A methionine in a short helix sat at the heart of the site on this target, a pyridoxamine 5'-phosphate oxidase family protein from Alphaproteobacteria. Around it lay an alanine, an arginine, a loop and an acidic patch, all facing a helical minibinder of 88 residues.

Target sequence: MFLESDVNAALEAAKATIEKTRLCIAATAGDDGVVNARIVQKLSFDDQWSVTFPSDLTSRKTVEVERSGKLTLLFEDDTEAAYATLIGTATVLSDLETKQKYWVEDLNRWFPQGATSENAVIIKLKTERIEVWNMARGITPEPIGLRAAVLERAGDHWQRLA

Starting binder: SLSKPQQLPIYYKGMKEAGVELTPFEKRNLRILFNYYNELKEELAEAEGKDDERTAELKVNIERSADNIIKVIIAFVERDAADQAAAQ

Predicted starting complex, target first:
Amino acid sequence: MFLESDVNAALEAAKATIEKTRLCIAATAGDDGVVNARIVQKLSFDDQWSVTFPSDLTSRKTVEVERSGKLTLLFEDDTEAAYATLIGTATVLSDLETKQKYWVEDLNRWFPQGATSENAVIIKLKTERIEVWNMARGITPEPIGLRAAVLERAGDHWQRLA
Amino acid sequence: SLSKPQQLPIYYKGMKEAGVELTPFEKRNLRILFNYYNELKEELAEAEGKDDERTAELKVNIERSADNIIKVIIAFVERDAADQAAAQ
């Protein structure tokens, strides 16, 4: 259905949006079908499409991620009229080695003992699905479509569904 | 035959000469599209003669971007014509 170049164009558009932004929206599953959302700080984005961000162990978002194992992250770039949504499974990581690996000094403002702070955790998203819309790059499934391009993980590569 | 970048100014000029009335959102969309297109052309000017692989990639992306803008212009012209017919 889609050429390899169509898949790569959508992936590159999503990557451009994610890499430009330090902050994103984290959406977590609440009670009774409610979705709760807030701003979080992206610490890392790697070649496996995993994203990490810091959280407080006892926060509602951490509790909800631990309960559901699900997470959605939304990234926005208004200069390209673009967004990228990363959807998948997430884990809460509290070991010191992981916290030290991702720690940046501006987090000490929130966690005074640095990476050794007992309430500091790292949440890591393993992305399984990407939704991307990018006006500047023409990733708008129709000339001016309202639907996002949709990619899903297929083994070691990505498959474009829309 | 003309490349998409060579065709693009012809379509844009035709739209302007036909007096197509763009909405505020259509104006914003074209501004964003042309900004990205022009950024690609600036990157090409910097890469040519220095990086053959990047030059080839940029040429493909410029062709694709121009084609996308042409399609958008056609859609806006068609929307304007439909609006004028409905106003009769």

All structures and binding effects described here were computed, and none has been tested by experiment.

The starting design leaned on its second helix. Binder R28 formed a salt bridge with target D78, while binder N29, I32, L33 and Y36 lay along target E80, M135, A136 and R137. Each variant was made from the best design so far, called the template, and compared with it. Mutations always refer to the binder.

R28K+Y36W changed the arginine paired with target D78 and the tyrosine resting on target A136 and R137. In silico, affinity declined relative to the template. No reliable pose emerged, so the new contacts were unknown. Lysine keeps the charge but offers fewer hydrogen bonds, and tryptophan needs more room than tyrosine; either could have mattered.

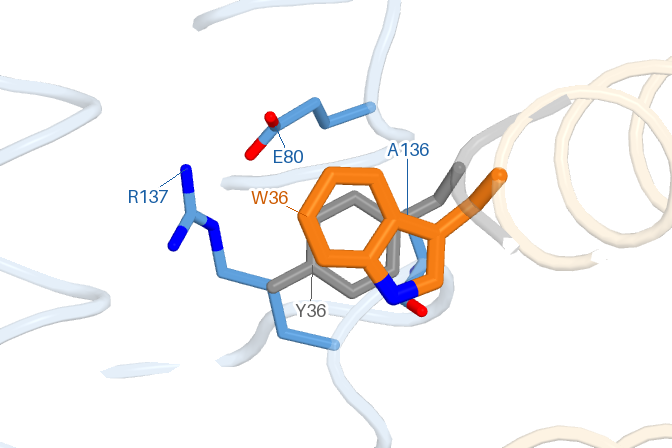
Y36W is shown near target E80, A136 and R137, with the old side chain gray, the new one orange and target residues blue. Only one of the repeated predictions is pictured each time, with dashes for its possible hydrogen bonds; the description keeps to bonds found in a majority of the models.

In N29H+L33A+N68Y, the outgoing N29 had touched target M135, L33 had touched A136, and N68, on the third helix, had grazed M135 and G138. The combination was predicted to weaken the interaction, and the binder could not be placed with confidence. Alanine may have left a gap, or the new rings may have crowded the methionine.

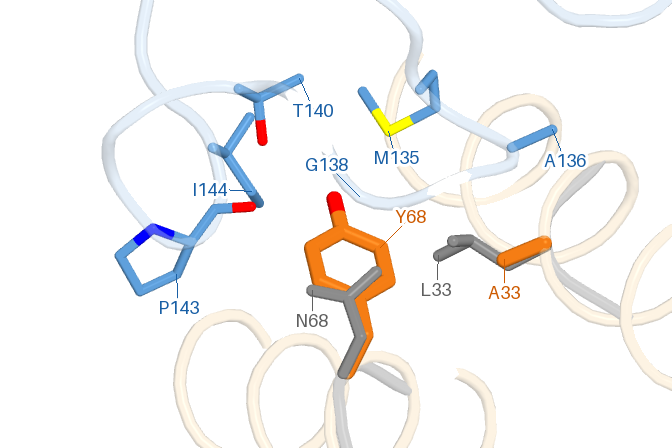
N68Y and L33A are laid onto the earlier pose, near target M135, A136 and G138.

I32V+L33I+A75V altered I32, which lay against target E80 and A136, L33, which lay against A136, and A75, which had no lasting contact. Our model suggested enhanced recognition, and this variant became the template. Though smaller, V32 reached target A81 and M135 as well as its old partners. I33 only brushed M135 and A136, V75 brushed P143, and the binder's F25 gained contact with M135. The helix may have seated more closely, but no one mutation could be credited.

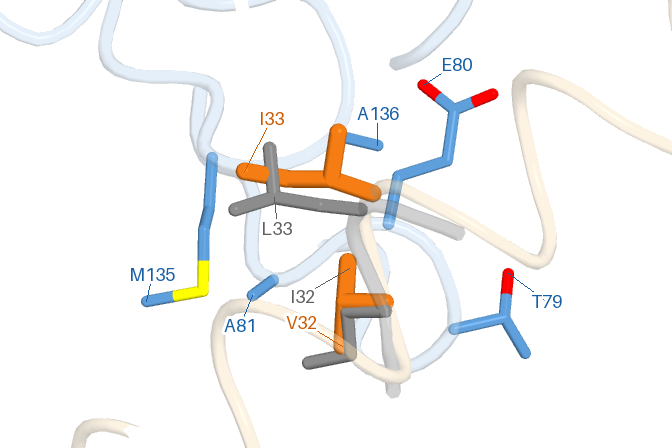
I32V and L33I are shown with target E80, A81, M135 and A136.

N29H+Y36M+V75I replaced the asparagine on target M135, the valine near P143, and the tyrosine on A136 and R137, which in this template also hydrogen-bonded to R137. By the model's reckoning, this was a much weaker binder, with no dependable pose. Methionine lacks tyrosine's flat ring and hydroxyl, a plausible cost, although N29H had also been part of an earlier loss.

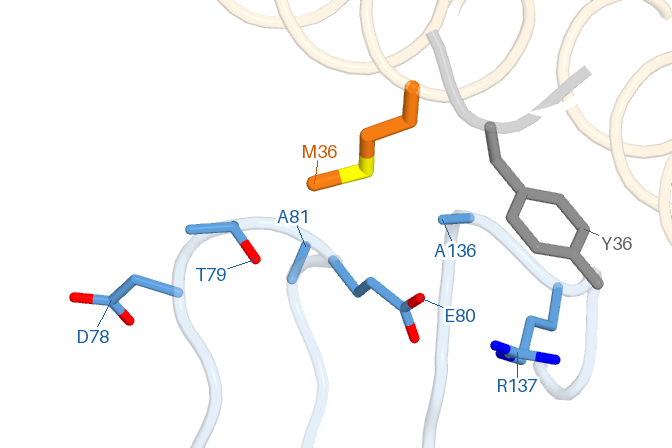
Y36M is shown near target E80, A136 and R137.

N68D+K71Y changed N68, which skimmed the target from M135 to G138, and K71, which made no regular contact. Computed affinity fell below the template's. The binder adopted a different pose, with Y71 against target R60 and D68 holding no stable contact. The new tyrosine contact thus belonged to another arrangement altogether and was no addition to the existing interface.

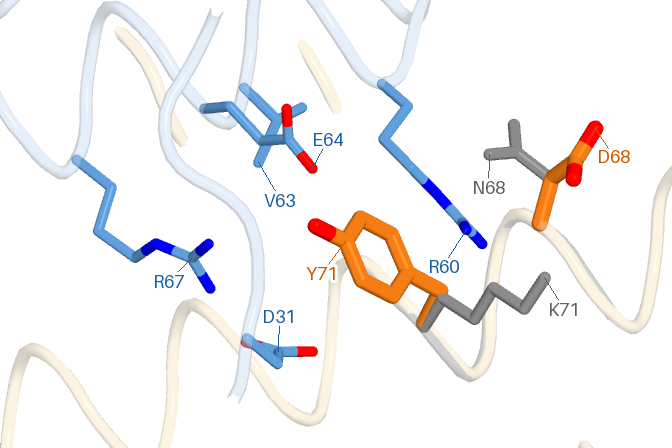
K71Y and N68D are shown with target R60, V63, E64 and R67, the old binder laid onto the new pose.

N29M+V32M+N68S involved three neighbors of target M135: N29 pressed against it, V32 also met E80, A81 and A136, and N68 touched it lightly. The thing to know about this set is that it greatly weakened the predicted interaction. The pose was uncertain. A long methionine may have been too much for the space that valine filled, though the other mutations could have contributed.

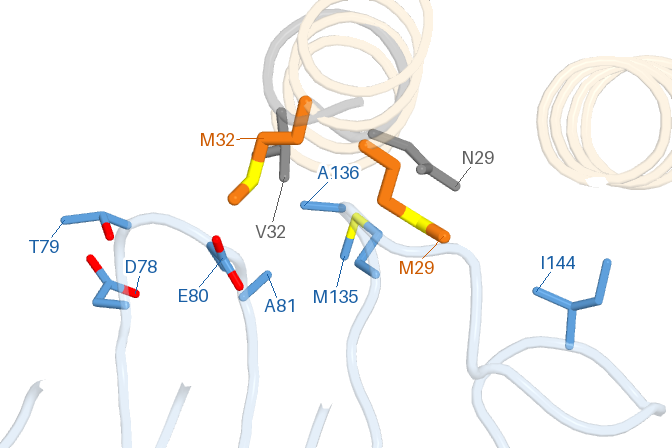
V32M and N29M are shown near target E80, A81, M135 and A136.

F25Y+R64Y exchanged the phenylalanine lying on target M135 and I144 and an arginine that just reached target A9. Our model suggested that recognition was badly hindered, and it offered no trustworthy pose. A hydroxyl is costly to bury among nonpolar side chains, which might count against Y25, but the effect of Y64 could not be separated out.

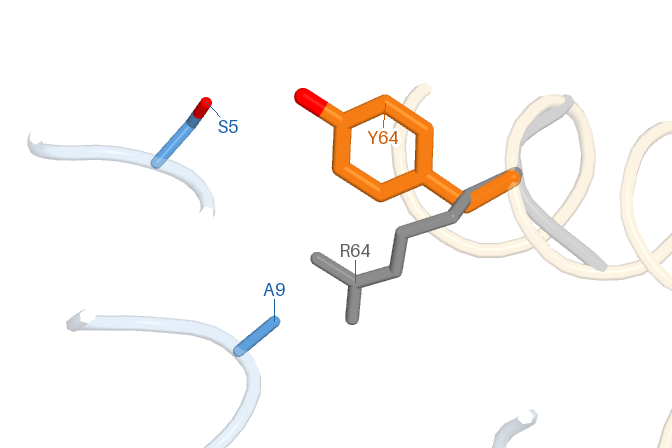
R64Y is laid onto the earlier pose, near target S5 and A9.

N29W+I33A+V75A enlarged the residue on target M135 and trimmed two light contacts, those of I33 with M135 and A136 and of V75 with P143. The variant was reckoned by the model to bind far more weakly than the template. With no settled pose, added bulk could not be distinguished from lost packing as the cause.

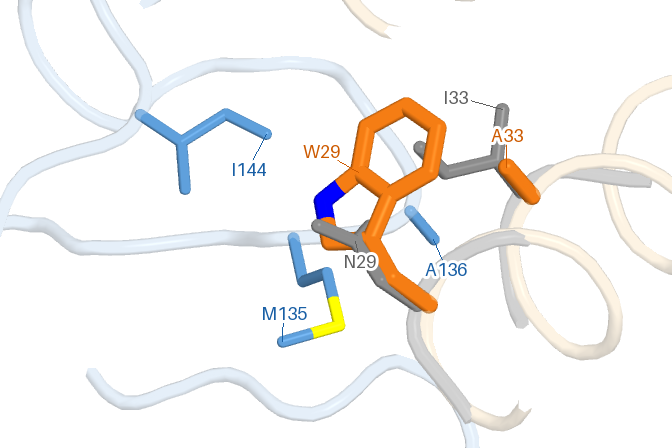
N29W and I33A are laid onto the earlier pose, near target M135, A136 and I144.

I33M+Y36D+F76V changed I33 at the edge of target M135 and A136, Y36 on A136 and R137, and F76 on I144. In silico, affinity dropped steeply, and no convincing complex formed. Two aromatic rings disappeared at once. Aspartate might in principle pair with target R137, but it also brings negative charge toward E80.

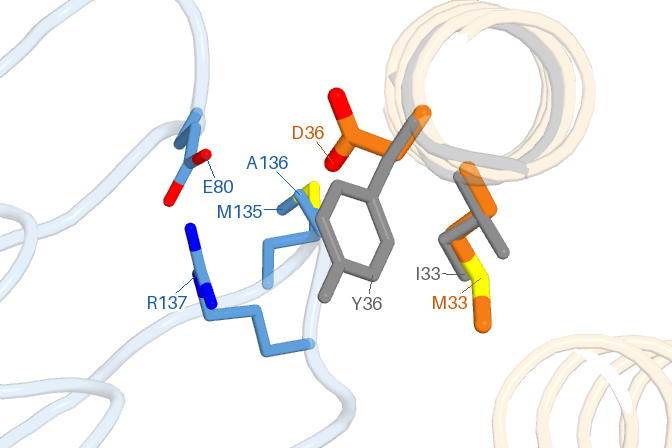
Y36D and I33M are laid onto the earlier pose, near target E80, A136 and R137.

I33L+F76V restored the original leucine beside target M135 and A136 and shortened the phenylalanine on I144. The pair weakened the modeled interaction. L33 sat more firmly on M135 and A136, and binder R28 gained target A81, but V76 lost the target and binder F25 lost M135. Those losses seemed to outweigh the gains, suggesting that valine was too short to reach the loop.

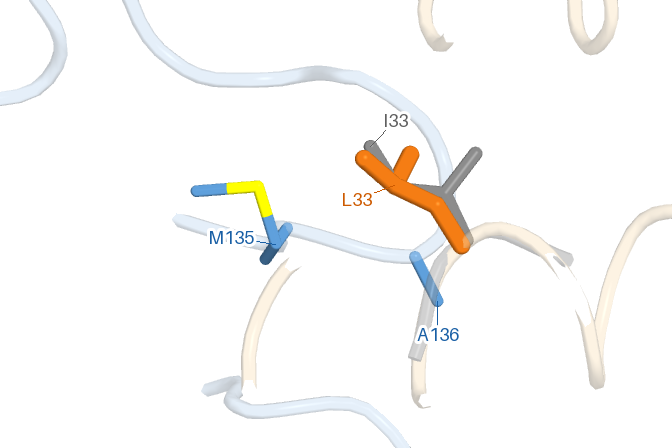
I33L is shown with target M135 and A136.

N29W+N68H+I69S replaced N29 on target M135, N68 along M135 to G138, and I69, which had no steady partner on the target. Our model suggested better recognition, making this the new template. W29 spread over target W133, M135, I144 and G145. H68 hydrogen-bonded to the backbone of M135 and lay on G138 and T140, while S69 stayed clear of the target. Binder R28 gained target A81, although binder F25 lost M135, and V72 and F76 lost I144.

The two new rings probably compensated for those losses. Since N29W had also appeared in a much poorer variant, any benefit from it apparently depended on the accompanying mutations.

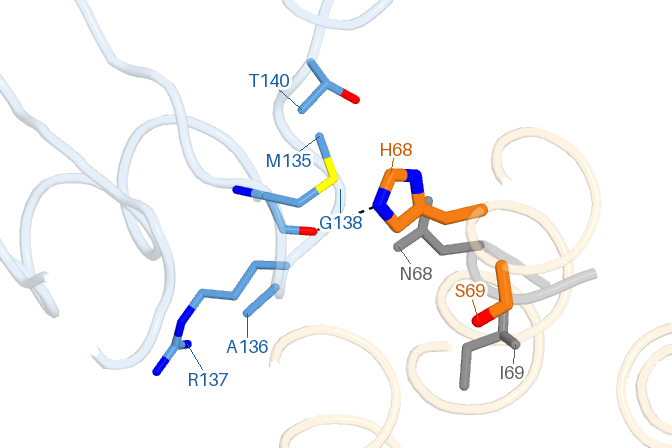
N68H and I69S are shown near target M135, G138 and T140.

R28D+I33V reversed the charge of R28, which now bound target D78 through both a salt bridge and a backbone hydrogen bond and also lay on A81. It shortened I33 on M135 too. By the model's reckoning, binding was far weaker. D28 found no partner, V33 only grazed M135 and A136, and binder H68 left target T140. Binder Y36 regained its hydrogen bond to R137, but that seemed little recompense for losing the arginine and facing an acidic patch with an acid.

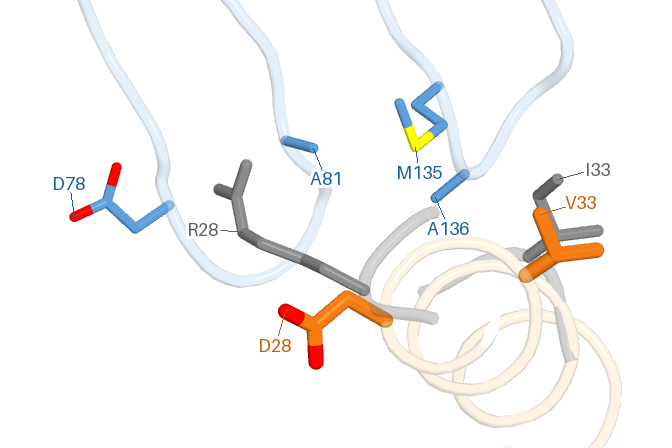
R28D and I33V are shown with target D78, A81, M135 and A136.

R28D+I33A+Y36N changed the residues on target D78, on M135, and on A136 and R137, respectively. Predicted affinity declined sharply against the template, and the binder had no well-defined position. Giving up the salt bridge and two sizable side chains probably left the second helix little to hold with.

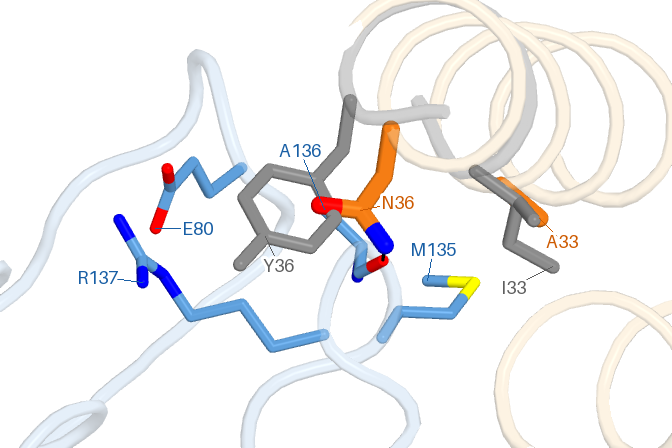
Y36N and I33A are shown near target E80, M135, A136 and R137.

R28M+Y36R+R64K replaced the partner of target D78, the ring on A136 and R137, and an arginine skimming target S5, D6 and A9. The predicted effect was a much weaker interaction. M28 lay on M135 instead of D78, and K64 lost contact. R36 kept the tyrosine's neighbors and formed a salt bridge with target E80, but stood close to the like charge of R137. Elsewhere, binder F25 and W29 gained contacts while I33 and H68 lost some. The new ion pair, perhaps offset by repulsion, apparently could not make up for the old one.

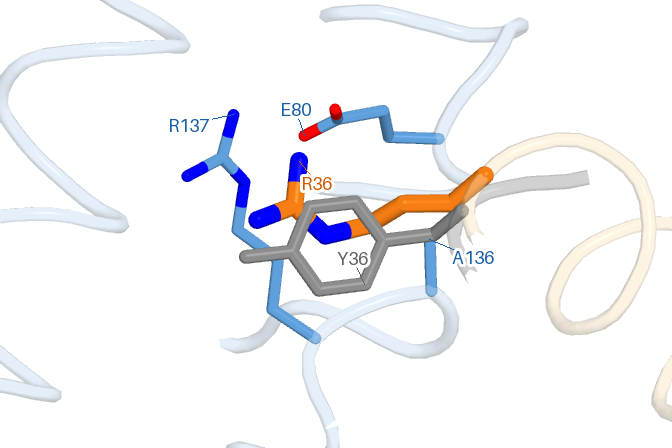
Y36R is shown with target E80, A136 and R137.

R28G+Y36L+R64K revisited those positions, with their contacts to target D78, to A136 and R137, and faintly to S5, D6 and A9. Our model suggested severely hindered recognition and could not fix a pose. Glycine cannot form the salt bridge and tends to destabilize helices, while leucine offers an arginine no ring to lie against.

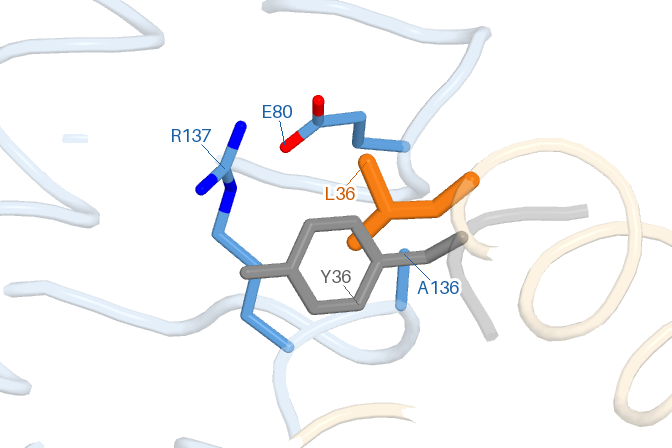
Y36L is shown near target E80, A136 and R137.

W29A+N61K removed the tryptophan covering target W133, M135, I144 and G145 and changed N61, which had no consistent contact. By the model's reckoning, this was a stronger binder, and it became the template. A29 still touched M135, and K61 formed a salt bridge with target E12. Binder F25 returned to M135 and V72 to I144, although H68 left T140 and binder E57 came near the like-charged E12. The new salt bridge, the room freed for neighbors, or both may have helped; the large ring was evidently dispensable here.

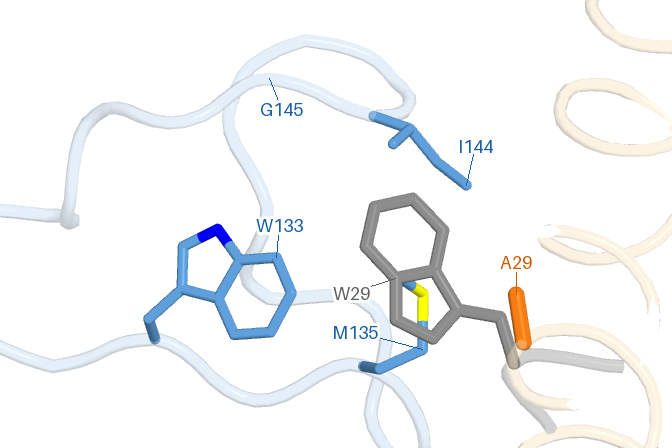
W29A is shown with target W133, M135, I144 and G145.

Y36N+R64F changed the tyrosine on target A136 and R137 and the arginine lightly touching A9. In silico, affinity was lower than the template's. N36 touched A136 and hydrogen-bonded to its backbone but did not reach R137. F64 met target G138, binder H68 hydrogen-bonded to T140, and binder F25 shifted from M135 to W133. The added hydrogen bonds may have been worth less than the packing they replaced.

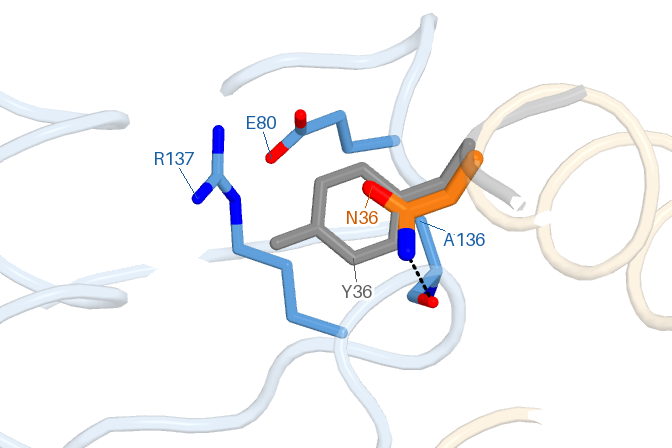
Y36N is shown with target E80, A136 and R137.

The best design overall was therefore the W29A+N61K variant, which differed from the start by N29A+I32V+L33I+N61K+N68H+I69S+A75V. It had a confidently modeled interface and was predicted to bind far better than the starting design.

Final binder: SLSKPQQLPIYYKGMKEAGVELTPFEKRALRVIFNYYNELKEELAEAEGKDDERTAELKVKIERSADHSIKVIIVFVERDAADQAAAQ

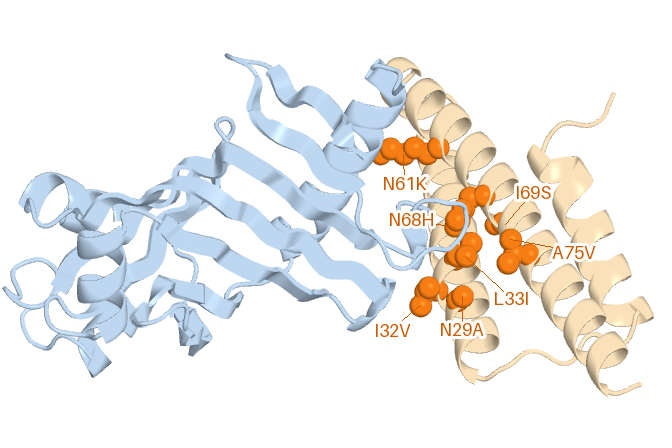
The whole final complex is shown with the target pale blue, the binder pale orange and the side chains that differ from the start as orange spheres.

The predictions favored a nonpolar cradle for target M135, built from binder F25, A29, V32 and I33, with a compact valine at 32 and no need for bulk at 29. On either side they favored arginine at binder position 28, for target D78, and tyrosine at 36, for target A136 and R137. Every variant replacing either fared worse, though always with other mutations present. On the binder's third helix, the preferred design put V72 and F76 on target I144, V75 on P143, H68 on G138 and a positive K61 opposite E12.

The models argued against an acidic or neutral residue facing target D78, a positive charge beside R137, and shrinking binder positions 33 or 76. They generally disfavored new contacts that came at the expense of R28 or Y36.